# Redesigning a minibinder for a DUF4304 protein

The target is a DUF4304 domain-containing protein from Bacillota.

Target sequence: MDKRAFNDIVKKFLLNKSFKYNSKKRRYIKEFNDSYMKIHIQKSNFSNGYYINYLIFCKDLHSYNEIIDLDLGDLFGRFFIIKSQKNNDLFELDELDESKLEKHLNESINEIVAILETSGIKGYLKYRPESIRLASKYSSEYLNNLISEI

Starting binder: EEEEEEEDDEDNAGTLNVEVSPEKKKVAVTLPSGKKLTYTIPKDEAEQAALLKRILAKLEDKGVDLAEFRAKFMFVIPQYNR

Nothing here has been measured: all structures and effects on binding are a model's predictions.

Mutant 1. Checked in silico, changing the binder's Val20 to Gln and Ala28 to Ser looks like a downgrade. On the third strand, Ser28 turns alanine's packing against target Asn45 into a hydrogen bond, while Gln20 only grazes the target. Binder Lys24 loses its packing on target Phe46, and neither replacement can be blamed alone.

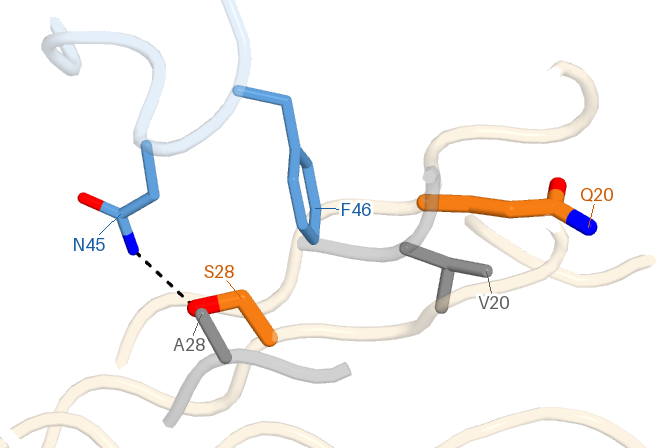
Ala28 to Ser and Val20 to Gln near target Asn45 and Phe46, with old side chains gray, new ones orange and target residues blue. Throughout, dashed lines are the polar contacts of just the one model drawn; a bond that most other predictions lack is treated as absent in the text.

Mutant 2. Computationally, the binder carrying Glu10 to Lys and Lys72 to Val binds less well than the parent sequence. Loop position 10 gives up a backbone hydrogen bond to target Arg26, perhaps because lysine and arginine repel. On the second helix, Val72 cannot replace lysine's bond to the backbone of target Asp71.

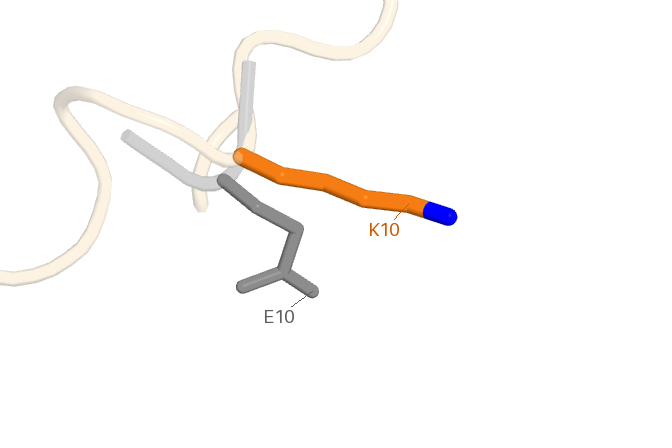
Glu10 to Lys, with no target residue close enough to draw.

Mutant 3. The predicted outcome of Ala13 to Tyr with Lys72 to Leu is a loss of binding. Loop residue 13 no longer bonds through its backbone to target Arg26, and the new ring finds no lasting partner. Leu72 exchanges the bond to target Asp71 for packing on target Phe76.

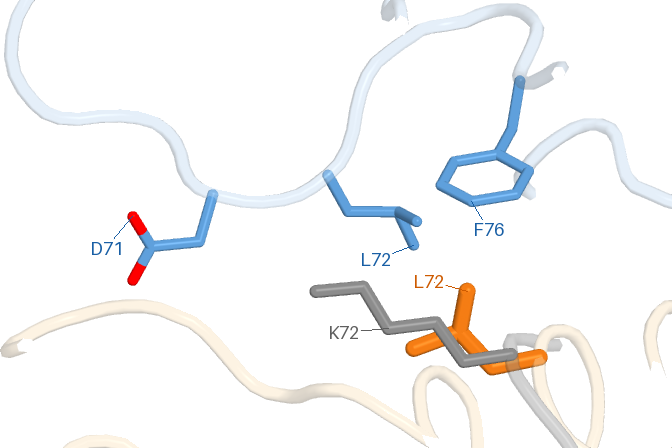
Lys72 to Leu beside target Asp71, Leu72 and Phe76.

Mutant 4. If Lys24 to Ala and Lys72 to Arg are introduced, binding is expected to suffer. Arg72 keeps the bond to target Asp71 and adds packing on target Phe76, but the short Ala24 hardly reaches target Phe46. The missing lysine chain may matter, though binder Gln79 also loses its hydrogen bond to target Asp89.

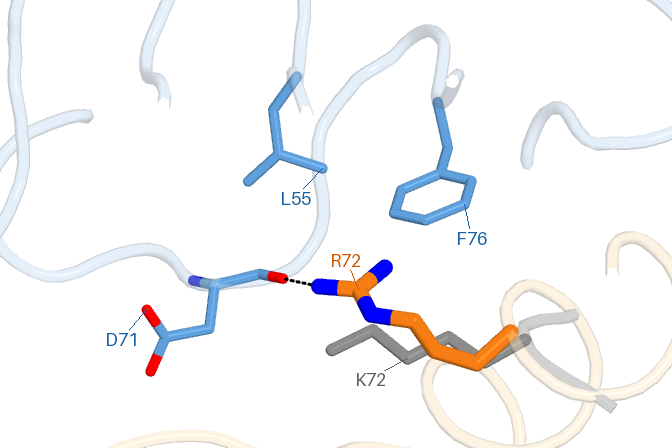
Lys72 to Arg near target Leu55, Asp71 and Phe76.

Mutant 5. With Val18 to Pro and Ser21 to Gln introduced, predicted affinity falls sharply, and the model cannot place the binder reliably. In the parent sequence, Val18 on the second strand makes backbone hydrogen bonds to target Gln42 and Arg78, and Ser21 rests on target Phe46. Proline lacks an amide hydrogen and distorts strands, making it the likelier cause.

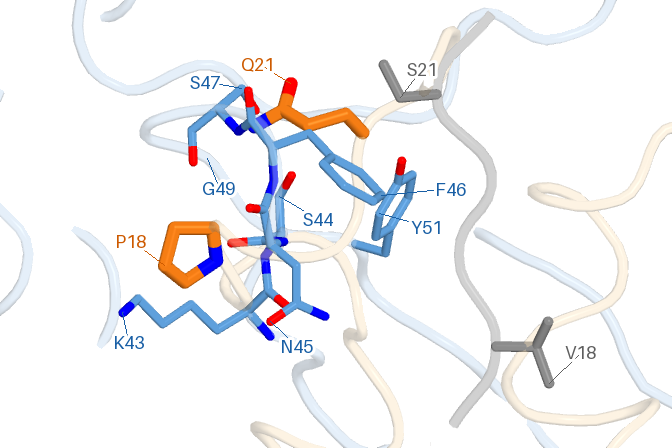
Val18 to Pro and Ser21 to Gln, laid onto the parent's pose near target Ser44, Asn45, Phe46 and Tyr51.

Mutant 6. In silico, Ala71 to Val with Gln79 to Asn looks like a major downgrade. Ala71 fits against target Leu72 and Phe76, whereas Val71 merely brushes target Arg133 and Ala135, suggesting that the helix has shifted. The shorter Asn79 misses target Asp89, and binder Phe75 loses its packing on target Gly77 and Arg78.

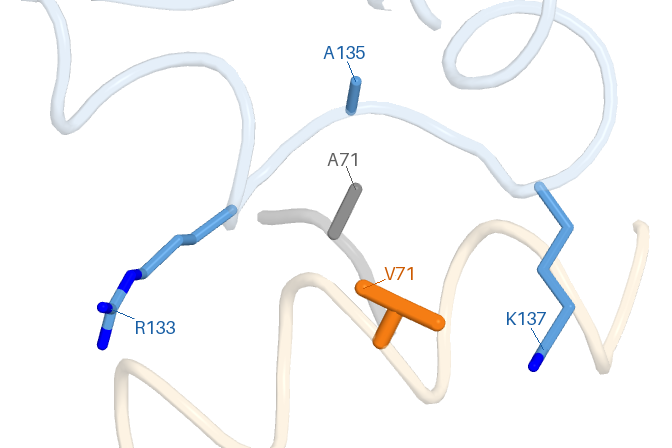
Ala71 to Val, with the old binder laid onto the new pose, near target Arg133, Ala135 and Lys137.

Mutant 7. The binder carrying Ala28 to Glu and Phe75 to Ala is computed to bind far less well than the parent sequence. No trustworthy binding position emerges. Alanine removes a ring that lies across target Phe76, Gly77, Arg78 and Leu134, while Glu28 brings bulk and charge to a spot against target Asn45 and Phe46. Either could be disruptive.

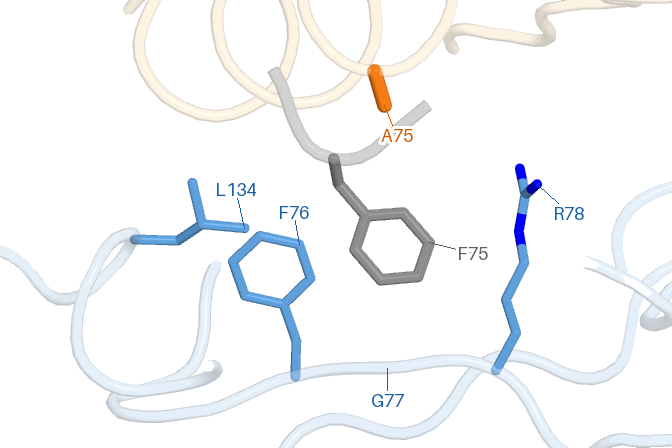
Phe75 to Ala, laid onto the parent's pose beside target Phe76, Gly77, Arg78 and Leu134.

Mutant 8. The predicted outcome of Val27 to Tyr is no real change in binding. This third-strand position only skims target Phe46 with either side chain, so the larger ring adds no useful contact. The starting design remains the parent sequence.

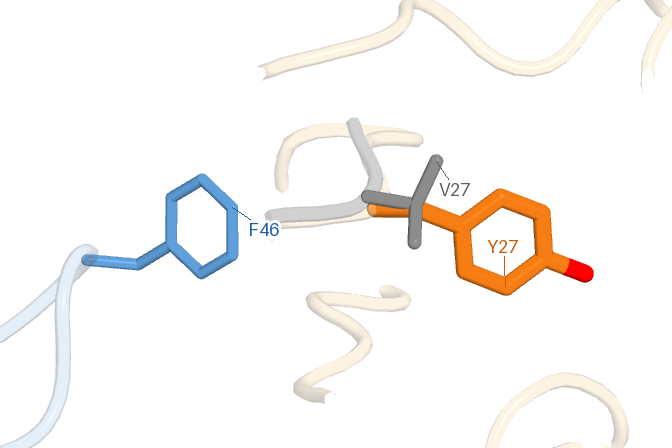
Val27 to Tyr near target Phe46.

Mutant 9. If Asp11 to Glu is introduced, the model's verdict is essentially no change. The longer loop side chain keeps the salt bridge to target Lys3 and reaches target Tyr50, but backbone bonds to target Arg26 and Gln42 disappear. Gains and losses may cancel, and the replacement is not kept here.

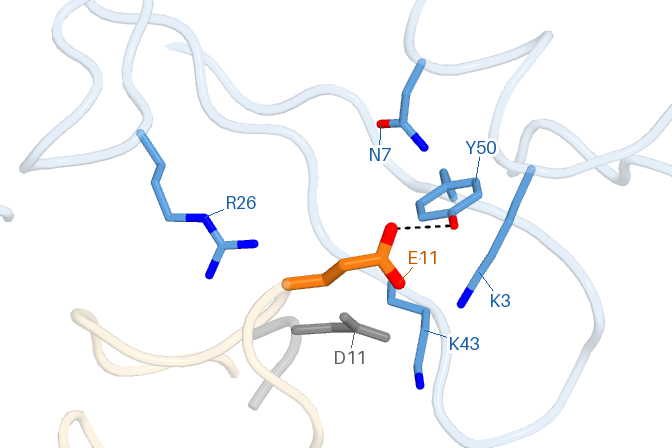
Asp11 to Glu among target Lys3, Arg26, Lys43 and Tyr50.

Mutant 10. With Val76 to Ile introduced, predicted affinity falls. Isoleucine packs on target Arg78, which valine only grazes, but binder Ala71 and Gln79 on the same helix lose their contacts with target Leu72 and Asp89. The extra bulk may nudge the helix out of place.

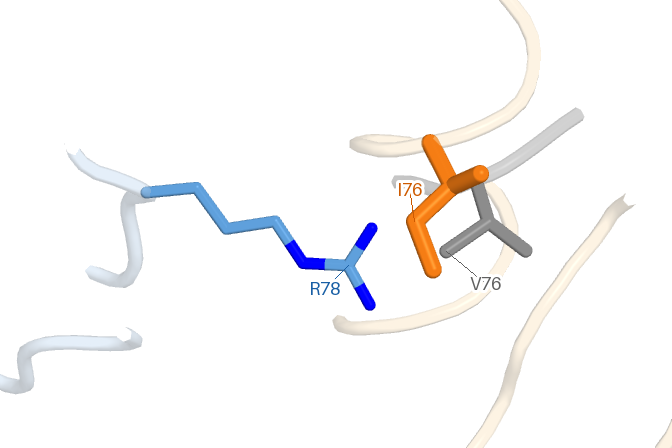
Val76 to Ile beside target Arg78.

Mutant 11. Checked in silico, Thr30 to Asn looks like an upgrade. Threonine on the third strand scarcely meets target Asn45, whereas asparagine hydrogen-bonds to it, and binder Glu19 gains a bond there too. Amides can both donate and accept, which probably suits this polar spot. Although binder Thr15 switches its hydrogen bond from target Asp71 to target Arg27, and Val18 loses its bond to target Gln42, this mutant becomes the parent sequence.

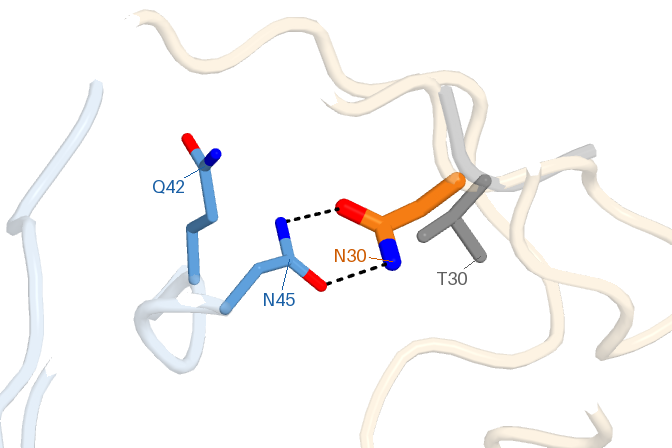
Thr30 to Asn near target Gln42 and Asn45.

Mutant 12. Computationally, the binder carrying Asp11 to Glu and Lys36 to Val compares favorably with the parent sequence. Glu11 holds target Lys3 and Lys43 and adds hydrogen bonds to target Tyr50 and Arg26. Val36, on the fourth strand, largely withdraws from target Asn45, though valine generally suits strands. Glu11 alone made little difference before Asn30 was present, so the gain may come from Val36 or from the combination. Both replacements carry forward.

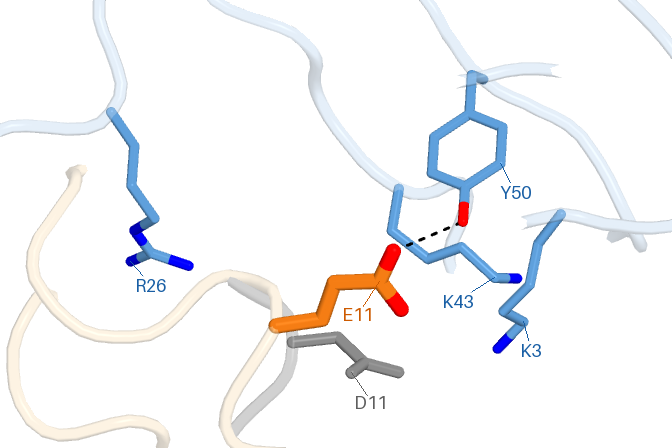
Asp11 to Glu with target Lys3, Arg26, Lys43 and Tyr50.

Mutant 13. The expected outcome of Ser21 to Asp is little change in binding. Both residues rest on target Phe46, while binder Lys24 trades packing on that residue for a bond to its backbone. The position seems to tolerate a small acid, but the parent sequence stays.

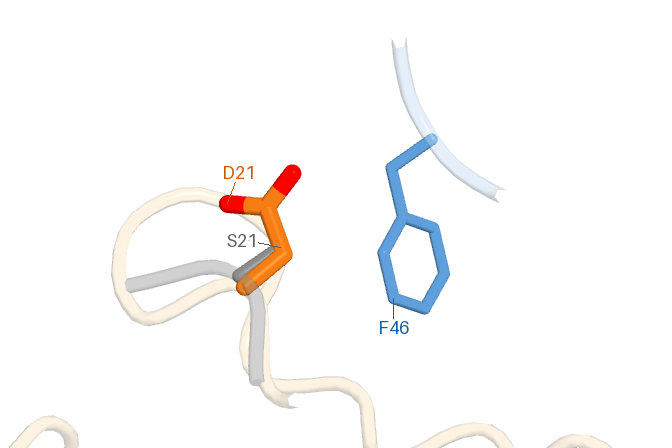
Ser21 to Asp against target Phe46.

Mutant 14. If Asn17 to Thr and Ser21 to Asp are introduced together, the predicted verdict is impairment. Since Asp21 alone is about neutral, suspicion falls on Thr17 in the second strand. It still packs on target Gln42, so the cost may be indirect: binder Thr15 and Glu19 lose hydrogen bonds to target Arg27 and Asn45, respectively.

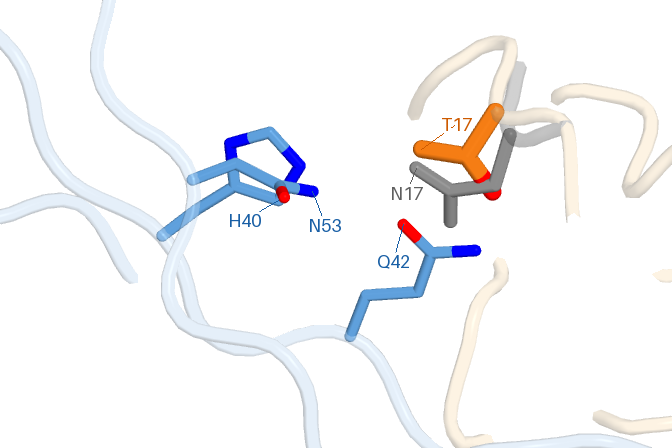
Asn17 to Thr near target His40, Gln42 and Asn53.

Mutant 15. With Glu19 to Val and Phe75 to Tyr introduced, modelled affinity drops steeply. Val19 still packs on target Phe46 and Tyr51 but cannot make glutamate's hydrogen bonds to target Ser44, Asn45 and Tyr51. Tyr75 preserves the ring's contacts and adds a bond to the backbone of target Arg78. The lost polar network is the likelier explanation, though neither replacement is tested alone.

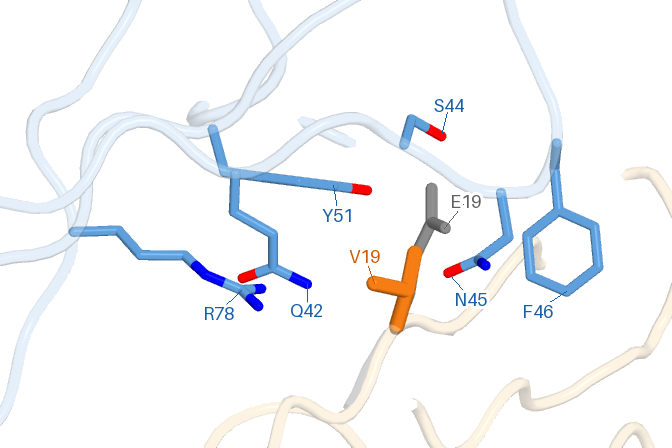
Glu19 to Val among target Ser44, Asn45, Phe46 and Tyr51.

Mutant 16. In silico, Val27 to Ala looks like a wash. Like valine and tyrosine, alanine makes only glancing contact with target Phe46, so size here appears to matter little. The parent sequence keeps valine.

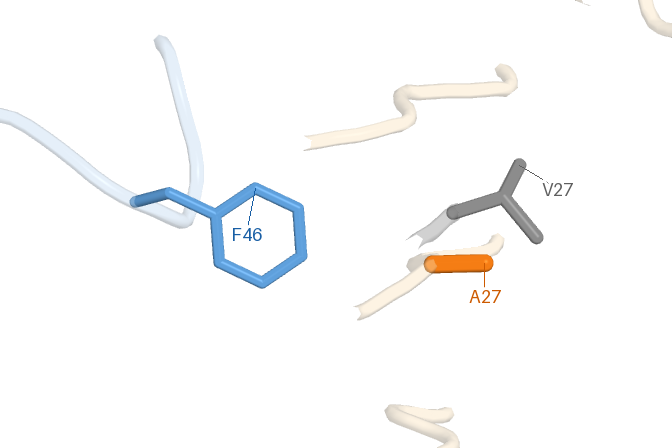
Val27 to Ala near target Phe46.

Mutant 17. The binder carrying Glu68 to Asp and Phe75 to Gly is computed to bind much less well than the parent sequence. Asp68 still packs on target Leu72 but no longer on target Asp71. Glycine leaves the patch around target Phe76 and Leu134 nearly uncovered and may also loosen the helix.

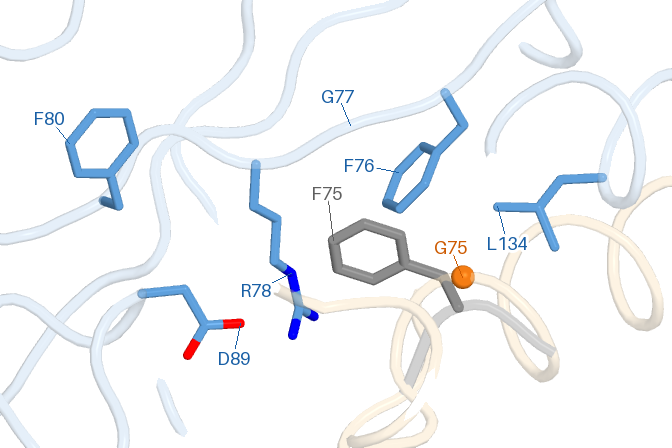
Phe75 to Gly facing target Phe76, Gly77, Arg78 and Leu134.

Mutant 18. The predicted outcome of Glu68 to Asp with Phe75 to Ile is no real change in binding. Asp68 makes only light contact, but Ile75 covers target Phe76, Gly77 and Arg78, and binder Met74 takes over target Leu134. Only position 75 differs from the previous mutant, which points to glycine as the problem there and suggests that hydrophobic bulk matters more than aromaticity. The parent sequence stays.

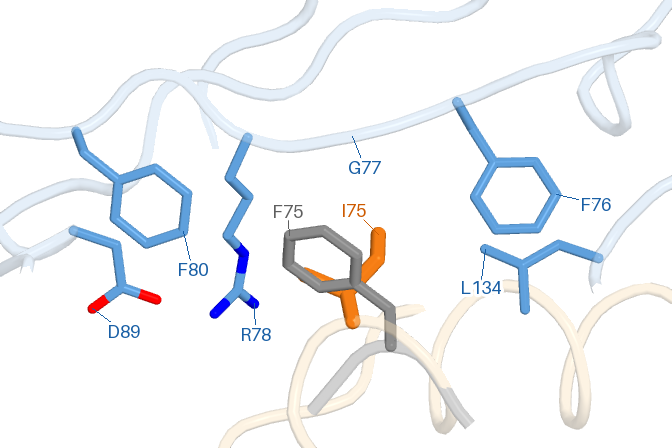
Phe75 to Ile facing target Phe76, Gly77, Arg78 and Leu134.

The best design is mutant 12, carrying Asp11 to Glu, Thr30 to Asn and Lys36 to Val. It is predicted to bind far better than the starting design, with a confidently modelled interface.

Final binder: EEEEEEEDDEENAGTLNVEVSPEKKKVAVNLPSGKVLTYTIPKDEAEQAALLKRILAKLEDKGVDLAEFRAKFMFVIPQYNR

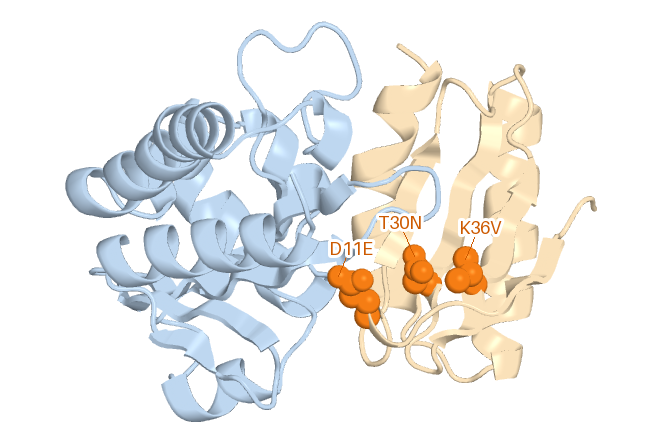
The final complex, with the target pale blue, the binder pale orange and side chains that differ from the start as orange spheres.

So what does this target want? The predictions favor an intact second strand in the binder, with Val18 bonding through its backbone to target Gln42 and Arg78, and Asn17 kept beside it. They favor hydrogen-bonding side chains around target Asn45: Glu19, which also engages target Ser44 and Tyr51, and Asn30. In the binder's loop, an acid at position 11 pairs with target Lys3, and Ala13 bonds to target Arg26. On the helix, position 75 calls for a large hydrophobic residue, Phe or Ile, over target Phe76, Gly77 and Arg78, with Gln79 reaching target Asp89.

Binder positions 21 and 27 tolerate the single replacements tried. The predictions argue against glycine at 75 and isoleucine at 76 and, less firmly because they come from paired replacements, against proline at 18, valine at 19, alanine at 75 and larger residues at 13, 28 and 71.